Mutational analysis of a nanobody designed against a ketosteroid isomerase-like protein

The target is a ketosteroid isomerase-like protein from Actinomycetes. Its site combines helices and loops with strands that carry aromatic and aliphatic side chains. The binder is a 117-residue nanobody (VHH).

Target sequence: MSNHTEFITRYSRFIESTMLDEEAFVAGLPDYITDESVLVEPESLFGRLVGFQGWKQWRQAAADMAVRTGVSFTSSGSEFFENGDTVLHTYDVEFSARENYPDGWRTSLVERYDFADGKIARLTEYYADTAAFLAFLA

Starting binder sequence: EVQLVESGGGLVQPGRSLTLSCAASGSDFDEYWTGWYRQAPGKQRELVAAISNRKTVYADSVKGRFTISRDNAKNSIYLQMNSLRPEDTALYYCARIAFTFGGRSYWGQGTQVTVSS

In silico complex, binder last:
Amino acid sequence: MSNHTEFITRYSRFIESTMLDEEAFVAGLPDYITDESVLVEPESLFGRLVGFQGWKQWRQAAADMAVRTGVSFTSSGSEFFENGDTVLHTYDVEFSARENYPDGWRTSLVERYDFADGKIARLTEYYADTAAFLAFLA
Amino acid sequence: EVQLVESGGGLVQPGRSLTLSCAASGSDFDEYWTGWYRQAPGKQRELVAAISNRKTVYADSVKGRFTISRDNAKNSIYLQMNSLRPEDTALYYCARIAFTFGGRSYWGQGTQVTVSS
Repeated sequence: MSNHTEFITRYSRFIESTMLDEEAFVAGLPDYITDESVLVEPESLFGRLVGFQGWKQWRQAAADMAVRTGVSFTSSGSEFFENGDTVLHTYDVEFSARENYPDGWRTSLVERYDFADGKIARLTEYYADTAAFLAFLA
Repeated sequence: EVQLVESGGGLVQPGRSLTLSCAASGSDFDEYWTGWYRQAPGKQRELVAAISNRKTVYADSVKGRFTISRDNAKNSIYLQMNSLRPEDTALYYCARIAFTFGGRSYWGQGTQVTVSS
């Protein structure tokens, strides 16, 4: 496991453990990003979010969705493609059932990490089907 | 392989109490959010309560009546349900829930709680 892949694993664990714990999220976030870091989501979702306030906004929305819907997911097929300070993390995701999706829903994602100075400078989320994702969450 | 087994469901009268239990095998709970979801007939599954090493959270509809707890030594979580109401009738699921796409969620098969006179 590369240094960047180890970092991504720690970051993912940090996000998971703090998703419903804003105090812990705020305290630990500087280990992973700076106030210049950018989180890029599809424009039909959050678009471009910047720095600590951007990540806080994202966490609050994700936590609210998780509490309101009870939707969870399981990932599989994780692969990493690394070139210098850029890592692509690709995987499949199965989302739990909702009223209009009684068997759940399956999709795939690519996350692009661009590192600078040992932290995430930019994290870009590419959804295989953003329109279907929005319909599933509606 | 992680397996979650719920127990403690049943039929109870309104106003009474019930304790649900969930035992895990194949993995521990200690670095994960774990908790209880429920699904009533014709309704979407909803979070009831969740617990981590540091914090508990509750759905507004159960706050003050339900208490989640965890026993790491027994690899188990519990849901104490007090002042039960007919609208608490549902299939209750224990879960270890991933919030990141790099994780994996695990679900039990559910235990039925029915509140009626």

All structures and binding outcomes here are computed, not measured. Residues are numbered sequentially along each chain, not by an antibody scheme. Every mutation is in the binder, and each design is made from the running best, initially the starting sequence.

Design 1. Our calculations indicate that E31D+T100S disfavors complex formation. In CDR3, T100 rests against target I15 and E16, whereas serine hydrogen-bonds to E16 but leaves I15. In CDR1, E31 has no stable partner, and aspartate only grazes the target. The threonine methyl group may be useful packing, although the two mutations are not separated. Neither is kept.

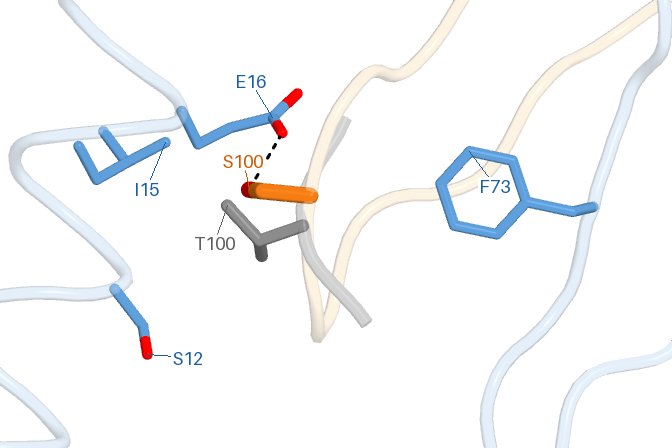
T100S is shown with the old side chain gray, the new one orange, and target S12, I15, E16 and F73 blue. Here and below, any dashes link polar atoms that lie close in one sampled model; some don't hold up in repeat predictions, and the text doesn't count them.

Design 2. With K55R+A98G+F101M, predicted binding deteriorates. Beforehand, binder K55 lies against target D21, A98 brushes target E16 and F73, and F101 sits among target F73, Y91, V93 and L109. The variant cannot be placed reliably, so no new contacts explain the loss, and it is discarded.

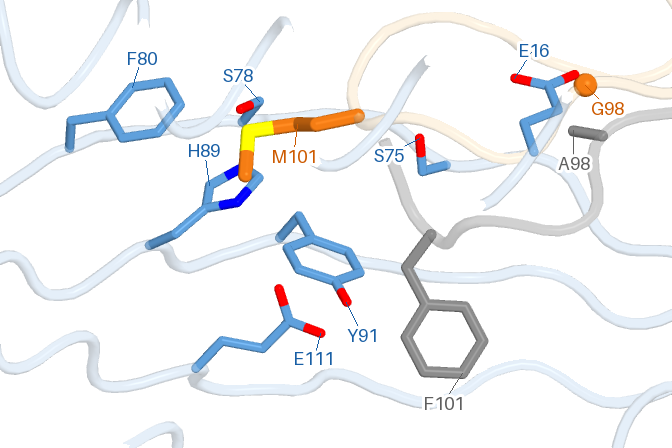
F101M and A98G are laid onto the earlier pose, beside target E16, S75, H89 and Y91.

Design 3. Variant R54H shows a loss in predicted affinity. In CDR2, R54 forms a salt bridge with target D21, while the shorter, mostly neutral histidine finds no lasting contact. Losing the charge pair probably outweighs new packing by binder A98 on target F73 and by binder F101 on target Y127 and F133. The starting sequence remains the running best.

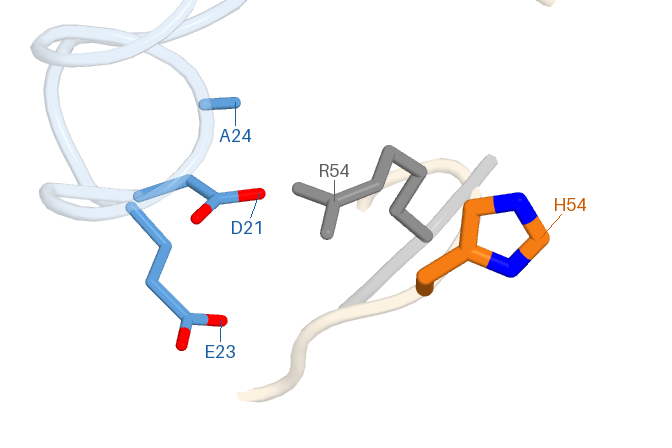
R54H is shown with target D21, E23 and A24.

Design 4. Our calculations indicate that W33S+R104Q strongly favors complex formation. In CDR1, W33 covers target S17 and L20 and hydrogen-bonds to the backbone of target E16 and S17; serine keeps only the bond to E16. In CDR3, glutamine meets target T74 as arginine did. The pose shifts: binder Y37 moves from target G70 to V67, and binder A98 and F99 gain target F73 and A63, respectively. Polar links to target R98 and D21 are lost. The gain may come from this reseating, but neither mutation can be credited alone. Both are carried forward.

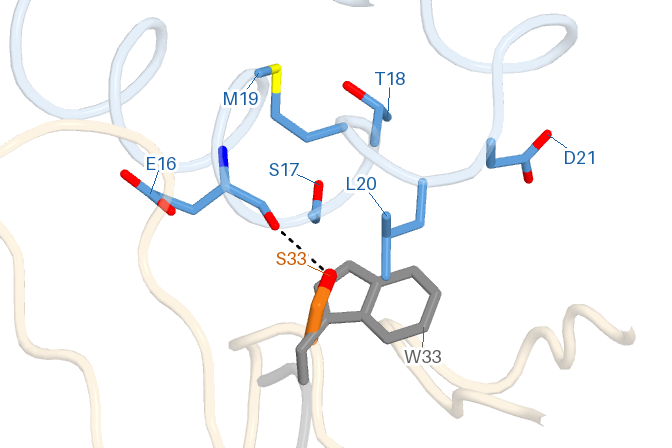
W33S is shown with target E16, S17, L20 and D21.

Design 5. With S52G+T100F, modelled binding deteriorates sharply. Binder S52 only skims target S17, but T100 hydrogen-bonds to target E16 through both backbone and side chain. Phenylalanine removes the hydroxyl and adds bulk, a plausible cause, although no dependable pose is available to confirm it. The running best stands.

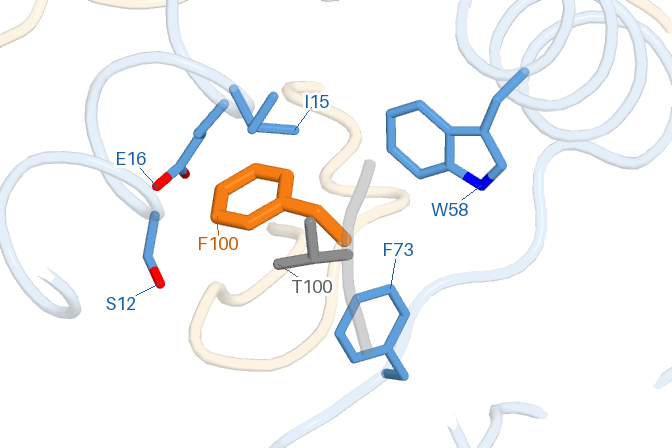
T100F is shown with target I15, E16, W58 and F73.

Design 6. Variant E31R+F101L+Y106W shows a large loss in computed affinity. Position 31, previously without a stable contact, now puts a positive charge near target R13. Tryptophan loses the contact that Y106 makes with target T74, while L101 touches the same hydrophobic residues as F101. Charge repulsion and lost packing are therefore likelier causes than the leucine. The design is set aside.

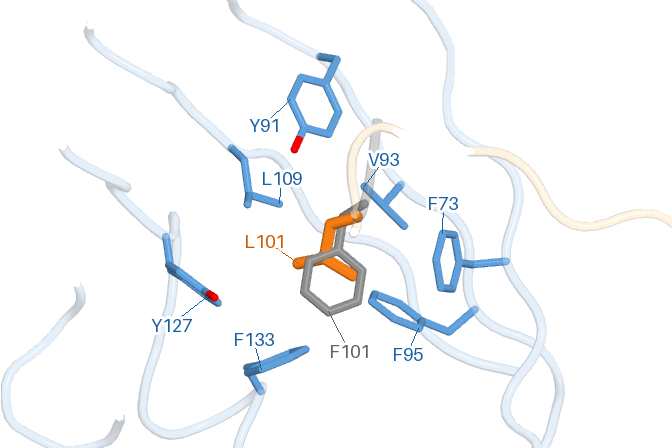
F101L is shown with target F73, Y91, F95, L109 and F133.

Design 7. Our calculations indicate that T100P+S105R strongly disfavors complex formation. In the running best, T100 hydrogen-bonds to target E16, and S105 pairs backbone to backbone with target F73. Proline has neither a hydroxyl nor an amide hydrogen, and arginine may crowd the strand pairing. These remain inferences because the variant has no trustworthy pose. It is not retained.

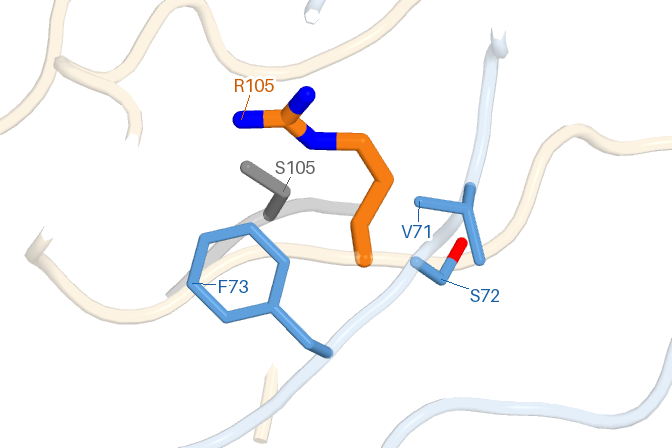
S105R is laid onto the earlier pose, beside target V71, S72 and F73.

Design 8. With Q104R+S105N, predicted binding falls far below the running best. Binder Q104 and S105 lie along target T74 and F73, but the variant's placement is uncertain. Arginine at 104 is compatible with the starting pose, so suspicion falls partly on asparagine, although reversing R104Q may also cost affinity. Both mutations are dropped.

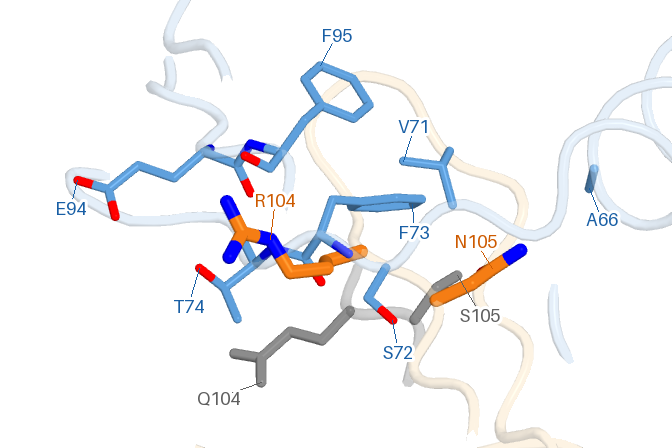
S105N and Q104R are laid onto the earlier pose, beside target S72, F73 and T74.

Design 9. Variant G102S shows a gain in predicted affinity. The backbone of G102, in CDR3, hydrogen-bonds to target S75 and Y91. Serine keeps the bond to S75 and exchanges the other for packing against Y91. The small side chain probably fills space that glycine leaves empty beside the aromatic ring. This design becomes the running best.

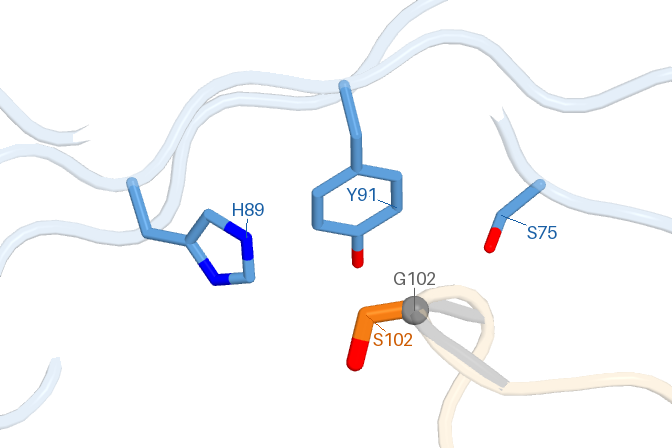
G102S is shown with target S75, H89 and Y91.

Design 10. Our calculations indicate that S33W+G103S is roughly neutral toward complex formation. Binder S33 makes only glancing contacts, whereas tryptophan lies against target S17 and L20 and hydrogen-bonds to the S17 backbone. Position 103 keeps its backbone bond to target S75. The salt bridge from binder R54 to target D21 returns, but binder F99 and S105 lose packing on target A63 and F73, respectively. Gains and losses appear to cancel, and the running best is unchanged.

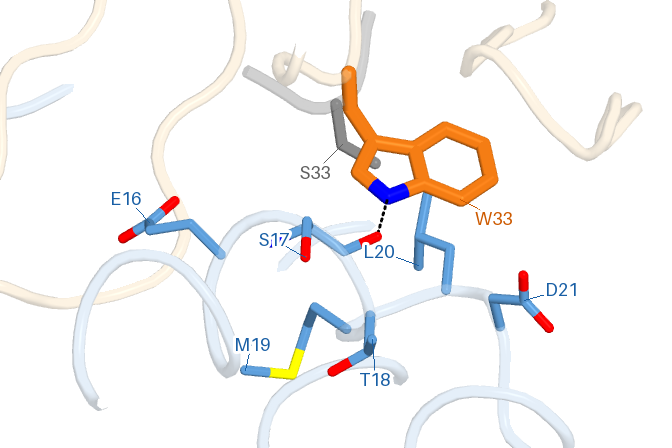
S33W is shown with target E16, S17, L20 and D21.

Design 11. With F99D+S102Y, expected binding deteriorates markedly. Binder F99 occupies a nonpolar patch formed by target M19, L20, A63 and A66, and S102 fits against target Y91. Aspartate would bring a charge into that patch, and tyrosine may be too large at 102. With no reliable pose, neither explanation can be checked. The variant is discarded.

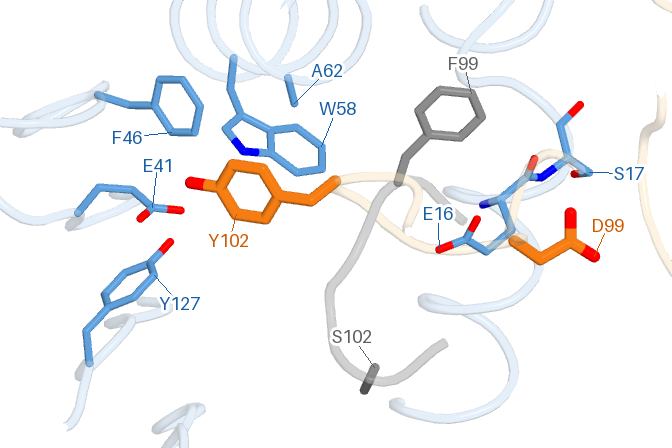
F99D and S102Y are laid onto the earlier pose, beside target E16, F46, W58 and Y127.

Design 12. Variant S102G+G103E shows a large loss in modelled affinity. Glycine gives up the packing on target Y91. Glutamate gains a salt bridge with target R13 and contact with target E16, but position 103 loses its backbone bond to target S75. Binder K55 also loses its salt bridge with target D21. The new charge pair apparently cannot repay these losses, and neither mutation is kept.

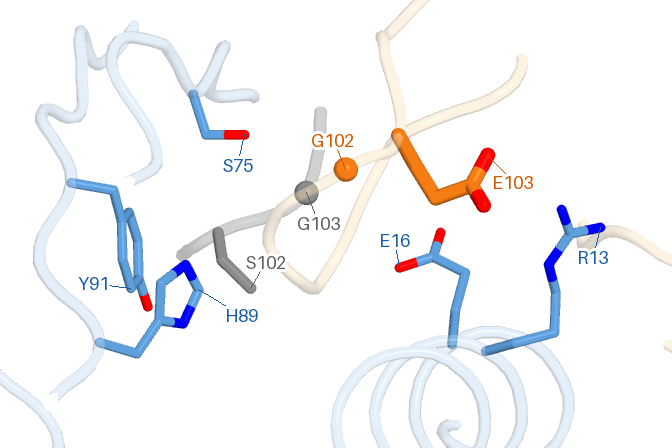
G103E and S102G are shown with target R13, E16, S75 and Y91.

Design 13. Our calculations indicate that S33W+F101L+G103S favors complex formation. W33 regains target S17 and L20, and S103 keeps the backbone bond to target S75. In the binder framework, Y37 hydrogen-bonds to the backbone of target A66, and both Y37 and R45 meet target G70. Only F101L distinguishes this variant from the neutral design 10, so leucine accounts for the gain in this background. It contacts target F73, Y91, F95, L109 and F133 just as phenylalanine does, which suggests a better fit to the same pocket. All three mutations are carried forward.

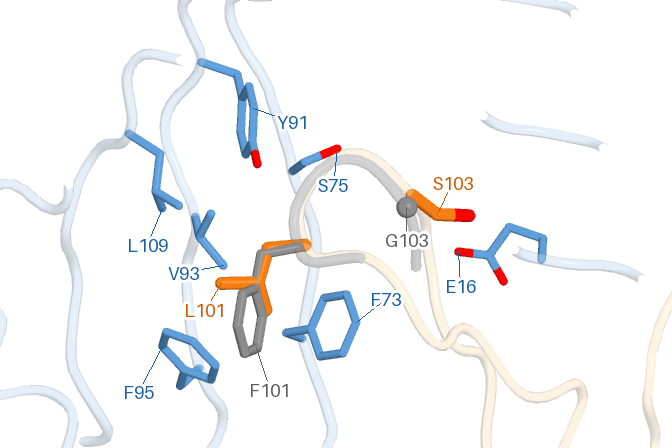
F101L and G103S are shown with target F73, S75, Y91, F95 and L109.

Design 14. With W33F+A98Y+T100N, predicted binding deteriorates steeply. F33 touches target L20 and D21 but lacks the indole nitrogen for the bond to target S17. Position 98 leaves target F73 for E16. N100 keeps the backbone bond to target E16 but loses the side-chain bond and the contact with target I15. Any of these changes could contribute, and the running best stands.

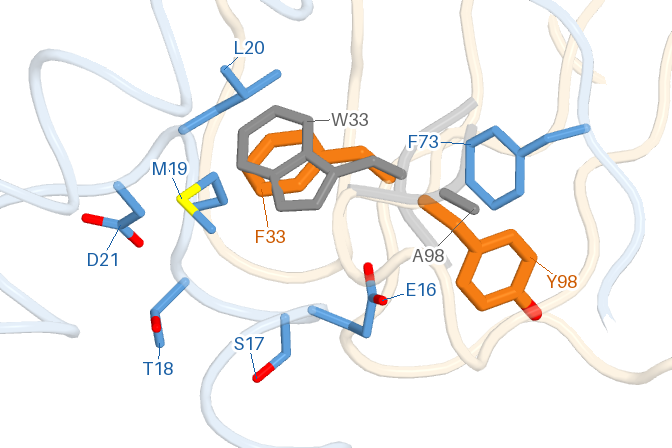
W33F and A98Y are shown with target E16, S17, L20, D21 and F73.

Design 15. Variant I97E+L101M shows a large loss in computed affinity. Position 97 hardly reaches target E16 as either residue, but glutamate brings a like charge near it. Methionine stays in the pocket, trading target F73 for Y127. Binder Y37, R45 and L47 lose interactions with target A66, G70 and V67, respectively, which suggests that the CDR3 changes unsettle the framework contacts. The design is not retained.

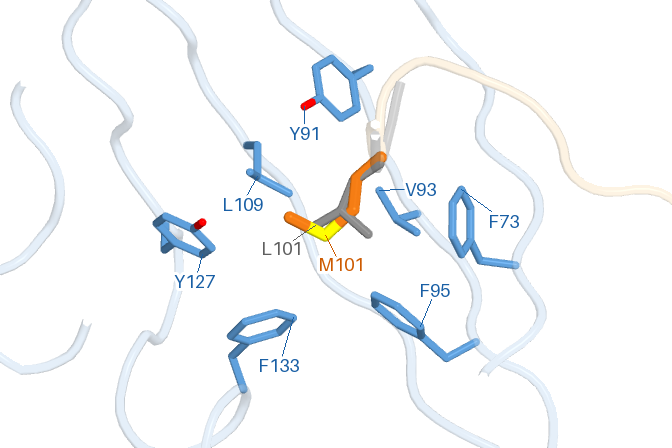
L101M is shown with target F73, Y91, F95, Y127 and F133.

Design 16. Our calculations indicate that W33S+R54G+F99P strongly disfavors complex formation. S33 bonds to the backbone of target E16 instead of S17. Target D21 loses its salt bridges with both binder R54 and K55. P99 touches target I15, E16 and M19, but gives up target L20 and A66 and the backbone bond to E16. Because serine at 33 appears in earlier running bests, R54G and F99P are the likelier causes. None of the mutations is kept.

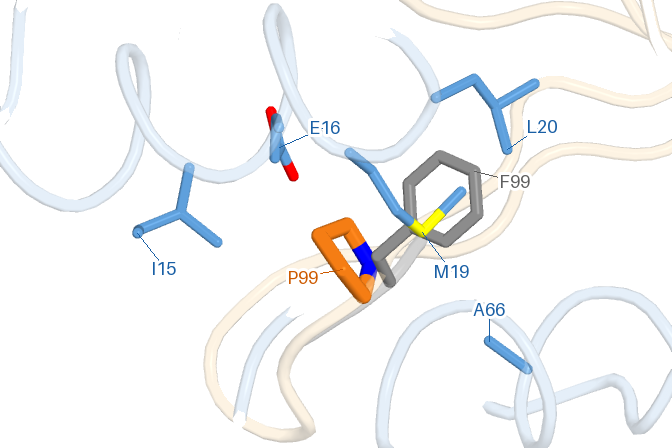
F99P is shown with target I15, E16, M19, L20 and A66.

Design 13 is the best overall, with a confidently modelled interface and predicted binding far better than that of the start. Its net mutations are F101L+G102S+G103S+R104Q, since position 33 has returned to tryptophan.

Final binder sequence: EVQLVESGGGLVQPGRSLTLSCAASGSDFDEYWTGWYRQAPGKQRELVAAISNRKTVYADSVKGRFTISRDNAKNSIYLQMNSLRPEDTALYYCARIAFTLSSQSYWGQGTQVTVSS

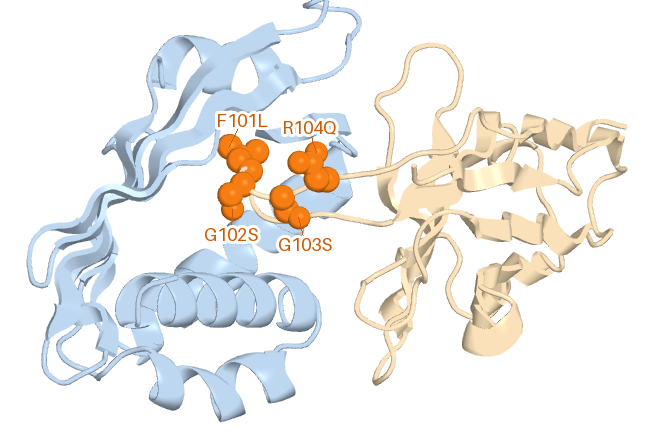
The final complex is shown with the target pale blue, the binder pale orange, and side chains that differ from the start as orange spheres.

The predictions favor a binder whose CDR3 carries most of the interface. They support a large nonpolar residue at 99 against target M19, L20 and A66, and threonine at 100, which both packs against target I15 and hydrogen-bonds to target E16. In the pocket lined by target F73, Y91, F95, L109 and F133, leucine at 101 outperforms phenylalanine in the final background. Serine is preferred to glycine at 102, and binder S102, S103, Q104 and S105 form hydrogen bonds along the target strand from F73 to S75.

Around this core, the favored model pairs binder R54 and K55 with target D21, and binder E31 with target R13. Framework Y37, R45, L47 and W107 cover the target stretch from A66 to S72, and position 33 accommodates tryptophan or serine depending on context. The predictions argue against charge or proline at 99, replacing T100, enlarging 98, 102, 103 or 105 beyond their final residues, removing R54, and placing like charges near target R13 or E16. Apart from the R54 result, these cautions rest on combined mutations, so they are less certain for any single position.